Biochemist: The target is a VapC family toxin from a type II toxin-antitoxin system of Thermoprotei, possibly just one domain. Its sequence is: MRRSSRMKVFVDANLLIYLNVPMPEEQARLVESFWGDLLREYDLFTNLLVLEEVVYVSRRKYGVQREETLEFIDRAILPHVELLPMGAELYPLFKL

Our binder is an antibody Fv, starting as: VH: EVQLVESGGGLVQPGGSLRLSCAASGFTISRKVLSWVRQAPGKGLEWVSLIILEPLIVYADSVKGRFIISRDNSKNTLYLQMNSLRAEDTAVYYCARDGYGLPMYVWGQGTTVTVSS VL: DIQLTQSPSFLSASVGDRVTITCRASQGISNYFAWYQQKPGKAPKLLIYGASSLQSGVPSRFSGSGSGTEFKLTISSLQPEDFATYYCQQRDKNNIYTFGQGTRLEIK

Where does it sit?

Structural biologist: On a mostly helical surface that includes E32, E68, E71, F72, R75 and A76, with loop residues such as V21 and H80 nearby. Target residues carry no prefix, H: and L: mark the heavy and light chains, and numbering is sequential along each chain. Every structure and outcome here is a model's prediction, plausible but untested by experiment.

Biochemist: The starting design is our incumbent until something beats it. What does H:V33→Q do?

Structural biologist: H:V33, in CDR-H1, rests against R75. With glutamine, predicted binding is greatly reduced. The model cannot place the binder reliably, so I can only suggest that a longer, polar side chain fits poorly beside the arginine.

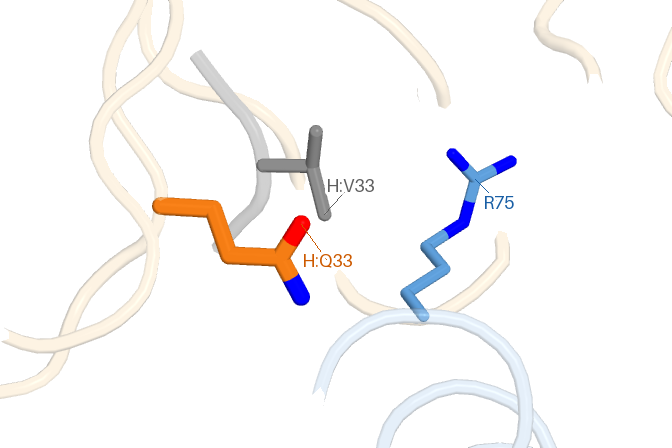
H:V33→Q beside R75, with the old side chain gray, the new one orange and target residues blue. Each close-up shows one of several predicted models, with close polar atoms joined by dashes; the discussion ignores those that don't recur across predictions.

Biochemist: And L:N95→Y, in CDR-L3?

Structural biologist: The asparagine hydrogen-bonds to both the backbone and side chain of R75. This design scores far below the incumbent, and again its placement is uncertain. A bulky ring probably cannot reproduce the bonds of a compact amide.

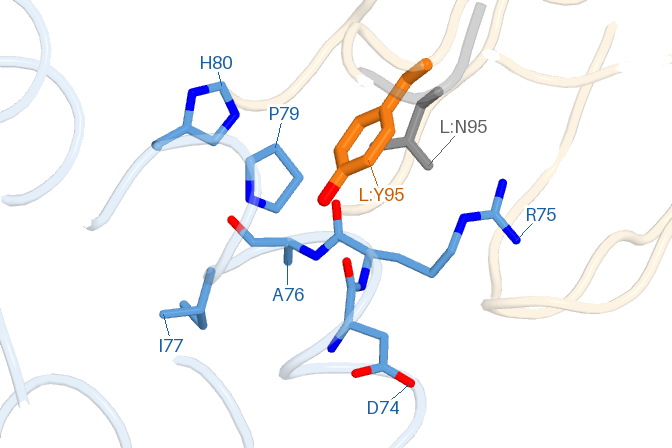
L:N95→Y laid onto the earlier design's pose, near D74, R75, A76, I77, P79 and H80.

Biochemist: What about H:K32→G?

Structural biologist: That CDR-H1 lysine only grazes E68. The modelled interaction gets weaker. Glycine makes no lasting contact, and packing is lost between H:R31 and N20, H:I52 and A76, and H:Y100 and E71. Its flexibility may loosen the loop, and removing a positive charge near an acidic patch could also matter.

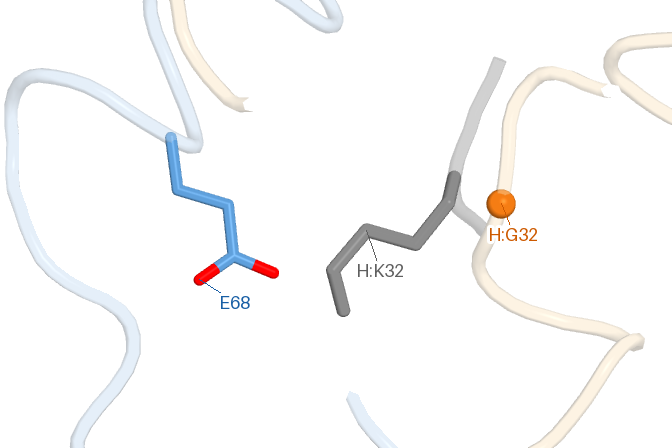
H:K32→G, shown with E68.

Biochemist: Suppose the mutation is H:V33→T.

Structural biologist: This replaces the same valine against R75, and predicted binding is essentially unchanged. Threonine just brushes R75. H:R31 gains packing with A28 and E32 but loses it with N20, while H:I52 slips from A76 and H:Y100 from E71. Threonine shares valine's small, branched shape and glutamine does not, so shape seems to matter more here than polarity. We keep valine.

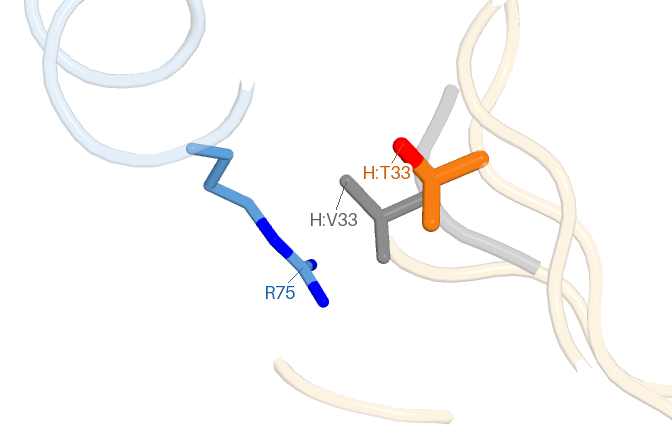
H:V33→T, shown with R75.

Biochemist: How does L:Y97→W fare?

Structural biologist: The tyrosine, in CDR-L3, lies at the fringe of R75. The design scores below the incumbent. Tryptophan touches R75 just as lightly, while H:Y100 trades its packing against E71 for a backbone hydrogen bond. The larger ring may nudge CDR-H3, but these contacts do not clearly explain the drop.

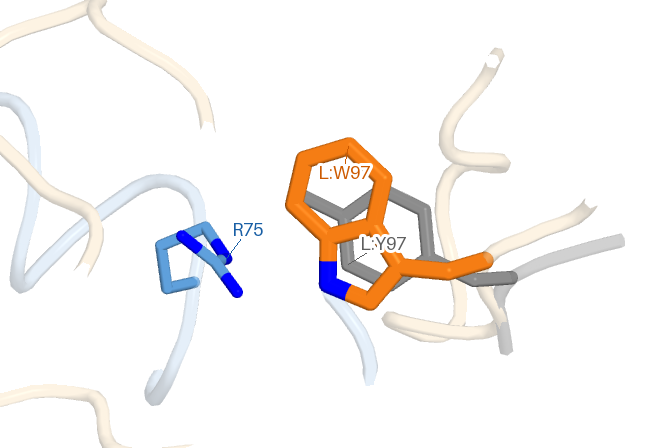
L:Y97→W, shown with R75.

Biochemist: What happens with H:V58→Y?

Structural biologist: This CDR-H2 valine has no consistent contact with the target. Predicted binding is improved, and the design becomes the incumbent. Tyrosine reaches H80 and hydrogen-bonds to it, although H:R31 loses packing with N20, H:V33 with R75 and H:I52 with A76. The extra reach may help, but one comparison cannot establish the hydrogen bond as the cause.

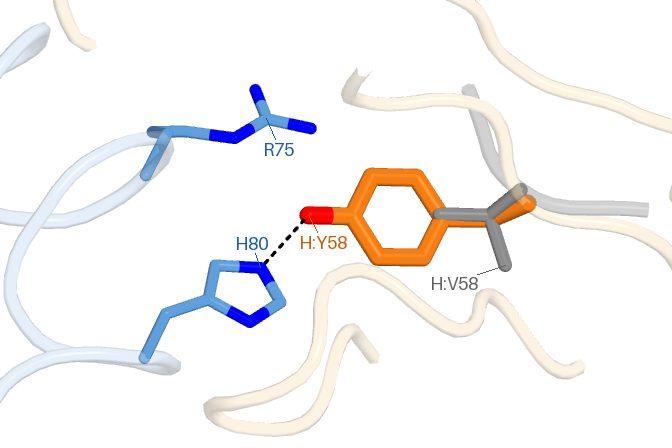
H:V58→Y, shown with R75 and H80.

Biochemist: With H:Y58 carried forward, what does H:S30→P do?

Structural biologist: The serine, in CDR-H1, does not engage the target. The modelled interaction gets stronger, so this is the new incumbent. Proline makes no regular contact either, but its neighbour H:R31 shifts. It leaves the backbones of Y18 and L19, hydrogen-bonds to the backbone of N20, and settles against N20 and V21. Proline restricts its own backbone, and I infer that it steers the arginine into a more favorable position.

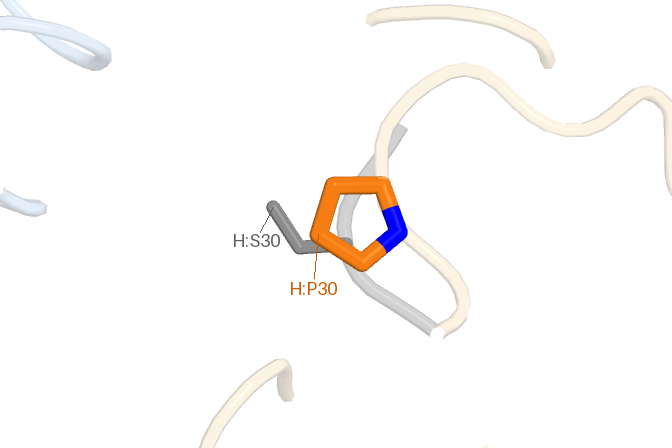
H:S30→P, with no target residue close enough to be drawn.

Biochemist: And H:Y58→I on that background?

Structural biologist: The tyrosine now both leans on H80 and hydrogen-bonds to it. The design scores about level with the incumbent. Isoleucine has no persistent target contact, so the H80 bond looks dispensable, at least with H:P30 present. Perhaps a side chain larger than valine is enough, though the contacts don't show why. Tyrosine stays.

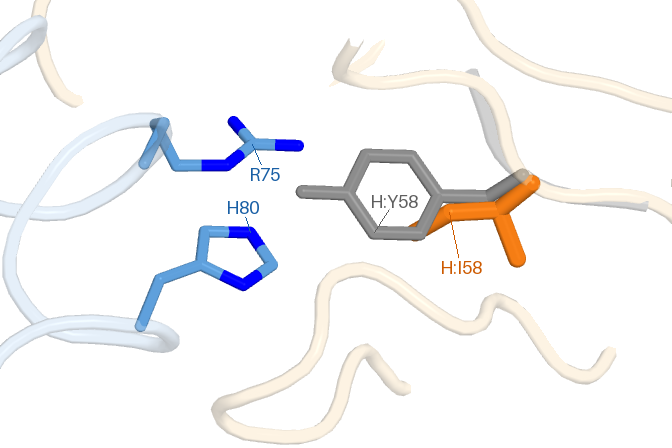
H:Y58→I, shown with R75 and H80.

Biochemist: What is the effect of H:R31→T?

Structural biologist: The arginine hydrogen-bonds to the N20 backbone and lies along N20, V21 and P22. Predicted binding is sharply reduced. Threonine retains only some packing against N20. Further away, H:L53 leaves F72, and the hydrogen bonds from H:Y100 to E68 and from the H:G101 backbone to E71 disappear. A short side chain probably cannot span this target loop, and losing that anchor seems to unsettle the rest.

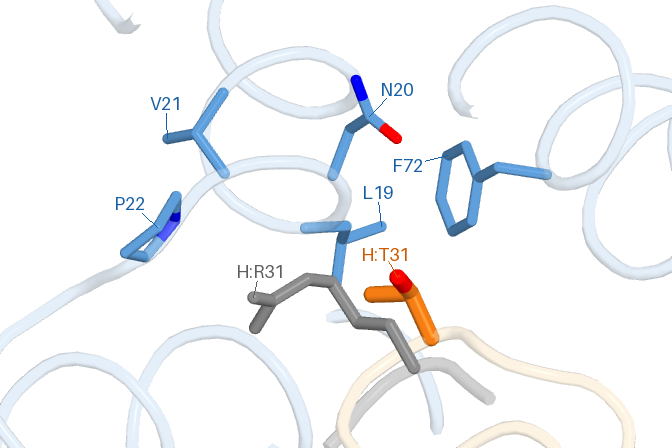
H:R31→T, shown with L19, N20, V21, P22 and F72.

Biochemist: What about H:E54→D, in CDR-H2?

Structural biologist: The glutamate hydrogen-bonds to E32 through its backbone. The design scores above the incumbent and replaces it. Aspartate keeps that bond, and neighbouring H:P55 gains contact with W35. The new carboxylate sits near the negative charge of E32, which should be unfavorable, so electrostatics is an unlikely explanation. Aspartate often suits tight turns, and it may help this one lie against the helix.

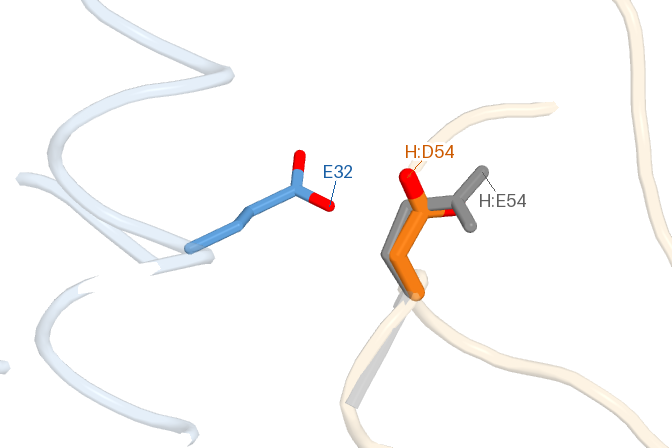
H:E54→D, shown with E32.

Biochemist: So the incumbent carries H:S30→P/H:E54→D/H:V58→Y. How does H:L50→I compare?

Structural biologist: H:L50, at the base of CDR-H2, makes only glancing contact with R75. The modelled interaction gets much weaker. Isoleucine is equally marginal there, but H:V33 loses R75, and both H:R31 and H:L53 lose F72. A new hydrogen bond from H:N73 to E25 does not compensate. Moving the branch closer to the backbone may disturb the packing that supports these loops.

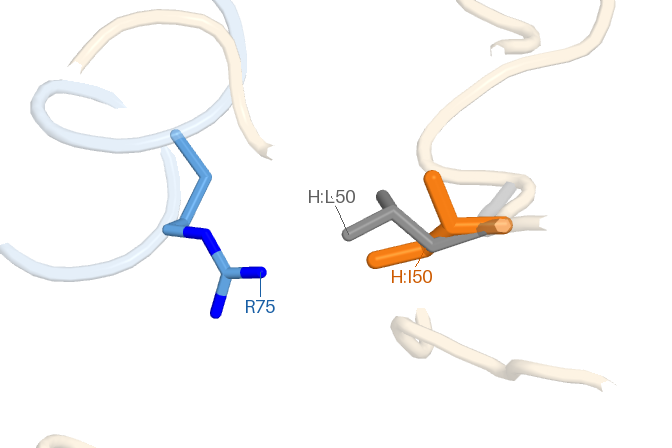
H:L50→I, shown with R75.

Biochemist: What does H:R31→T do now that H:D54 is present?

Structural biologist: Here the arginine bonds to the N20 backbone and touches F72 as well as N20, V21 and P22. The design scores far below the incumbent. Threonine holds no stable contact, H:P55 leaves W35, H:Y58 stops packing against H80, and L:R91 switches its salt bridge from D74 to E71. The arginine's reach appears important on both backgrounds.

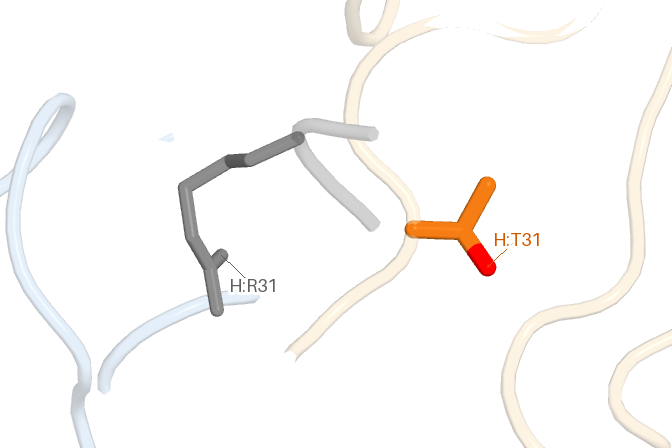
H:R31→T, with the old binder laid onto the new pose and no target residue close enough to be drawn.

Biochemist: And H:L53→N?

Structural biologist: This CDR-H2 leucine lies against E32 and F72. Predicted binding is reduced. Asparagine still touches E32 but not F72, H:R31 also loses F72, and the backbone bond from H:D54 to E32 goes. A polar amide is probably a poorer partner than leucine for an aromatic ring.

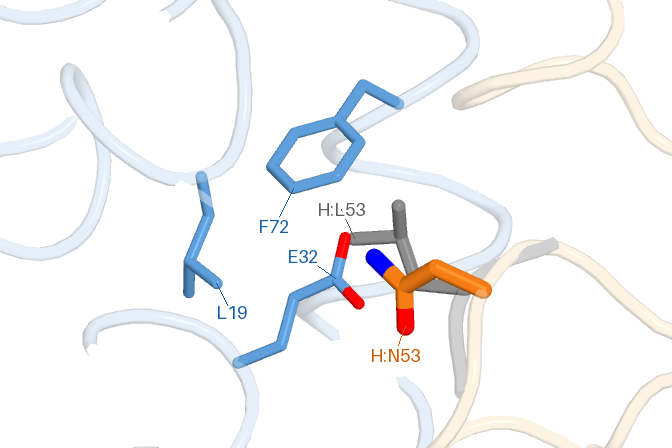
H:L53→N, shown with L19, E32 and F72.

Biochemist: What comes of H:L50→P?

Structural biologist: We are again replacing the leucine that skims R75, and predicted binding is greatly reduced. Proline makes no sustained target contact, H:P55 loses W35, and H:Y58 loses H80 altogether. Proline lacks a backbone NH and may distort the strand leading into the loop. Taken with isoleucine, this suggests that leucine's particular shape supports CDR-H2.

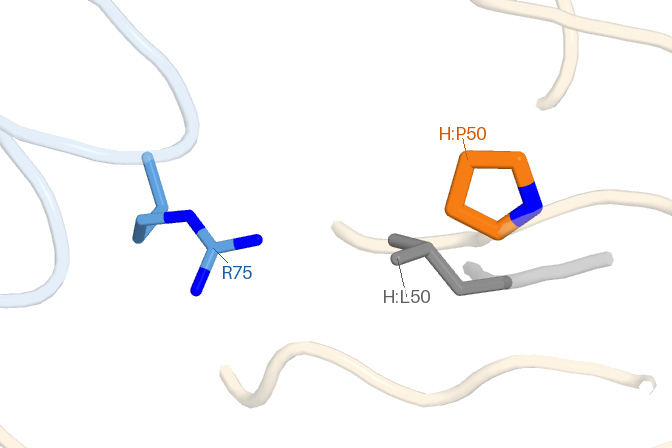
H:L50→P, shown with R75.

Biochemist: What about L:K93→I, in CDR-L3?

Structural biologist: The lysine is only just in touch with P79. Predicted binding is effectively unchanged. Isoleucine makes the same faint contact, so this peripheral position seems to gain little from either charge or hydrophobicity. The incumbent stands.

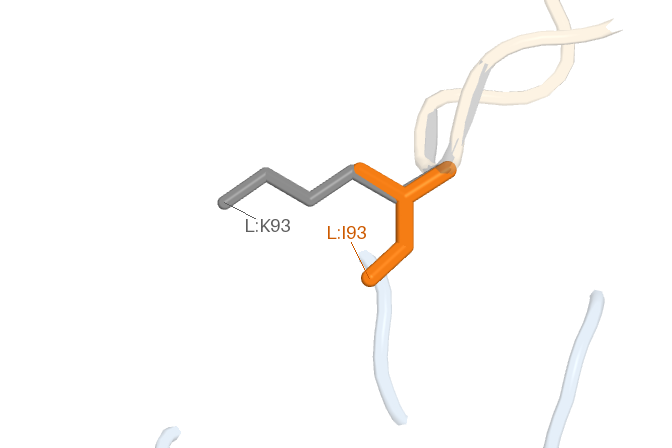
L:K93→I, with no target residue close enough to be drawn.

Biochemist: How does H:I52→L fare?

Structural biologist: That CDR-H2 isoleucine nestles against R75 and A76. The modelled interaction gets far weaker. Leucine keeps both contacts, yet H:R31 and H:L53 lose F72, and H:P55 loses W35. The two side chains are isomers, so the likely cause is shape, with the different branching displacing neighbouring residues.

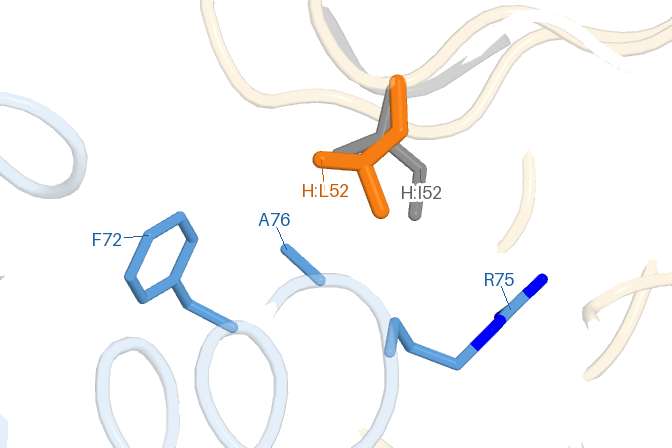
H:I52→L, shown with F72, R75 and A76.

Biochemist: Which design is best overall?

Structural biologist: The one with H:S30→P/H:E54→D/H:V58→Y. It scores far above the starting design, and its interface is predicted with confidence. Its sequence is: VH: EVQLVESGGGLVQPGGSLRLSCAASGFTIPRKVLSWVRQAPGKGLEWVSLIILDPLIYYADSVKGRFIISRDNSKNTLYLQMNSLRAEDTAVYYCARDGYGLPMYVWGQGTTVTVSS VL: DIQLTQSPSFLSASVGDRVTITCRASQGISNYFAWYQQKPGKAPKLLIYGASSLQSGVPSRFSGSGSGTEFKLTISSLQPEDFATYYCQQRDKNNIYTFGQGTRLEIK

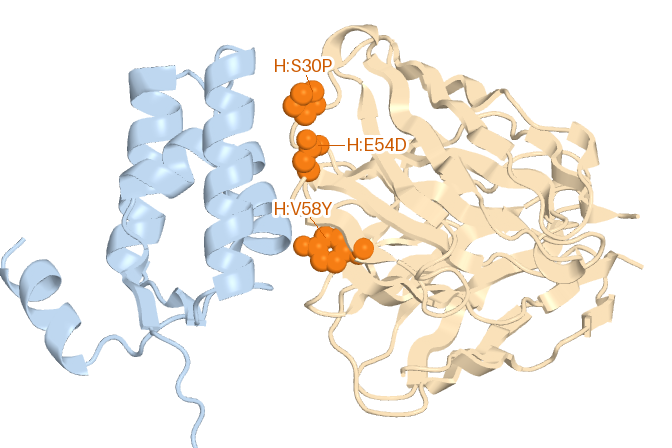
The whole final complex, with the target pale blue, the binder pale orange and side chains that differ from the start as orange spheres.

Biochemist: So what does this target want from a binder?

Structural biologist: The predictions favor a close-fitting enclosure around R75. H:D98 supplies a salt bridge, L:N95 and L:Y97 supply hydrogen bonds, and H:V33 and H:I52 supply branched side chains. Position H:33 prefers something small, either valine or threonine.

They also favor a long arginine at H:31 reaching the N20 to P22 stretch, with proline before it, and a hydrophobic leucine at H:53 against F72. Aspartate is preferred to glutamate at H:54, beside the H:P55 contact with W35. Either tyrosine or isoleucine serves at H:58, and L:93 accepts lysine or isoleucine.

In the final model, the acidic residues have partners too: H:R71 for E32, H:Y100 and H:G101 for E68 and E71, and L:R91 and L:Y32 for D74. Those binder positions, like H:D98, are not varied here, so their individual worth is unknown.

The predictions argue against larger side chains at H:33, L:95 and L:97, glycine at H:32, a short residue at H:31 and a polar one at H:53. They also warn against reshaping H:L50 or H:I52, where even exchanging leucine and isoleucine carries a large predicted cost.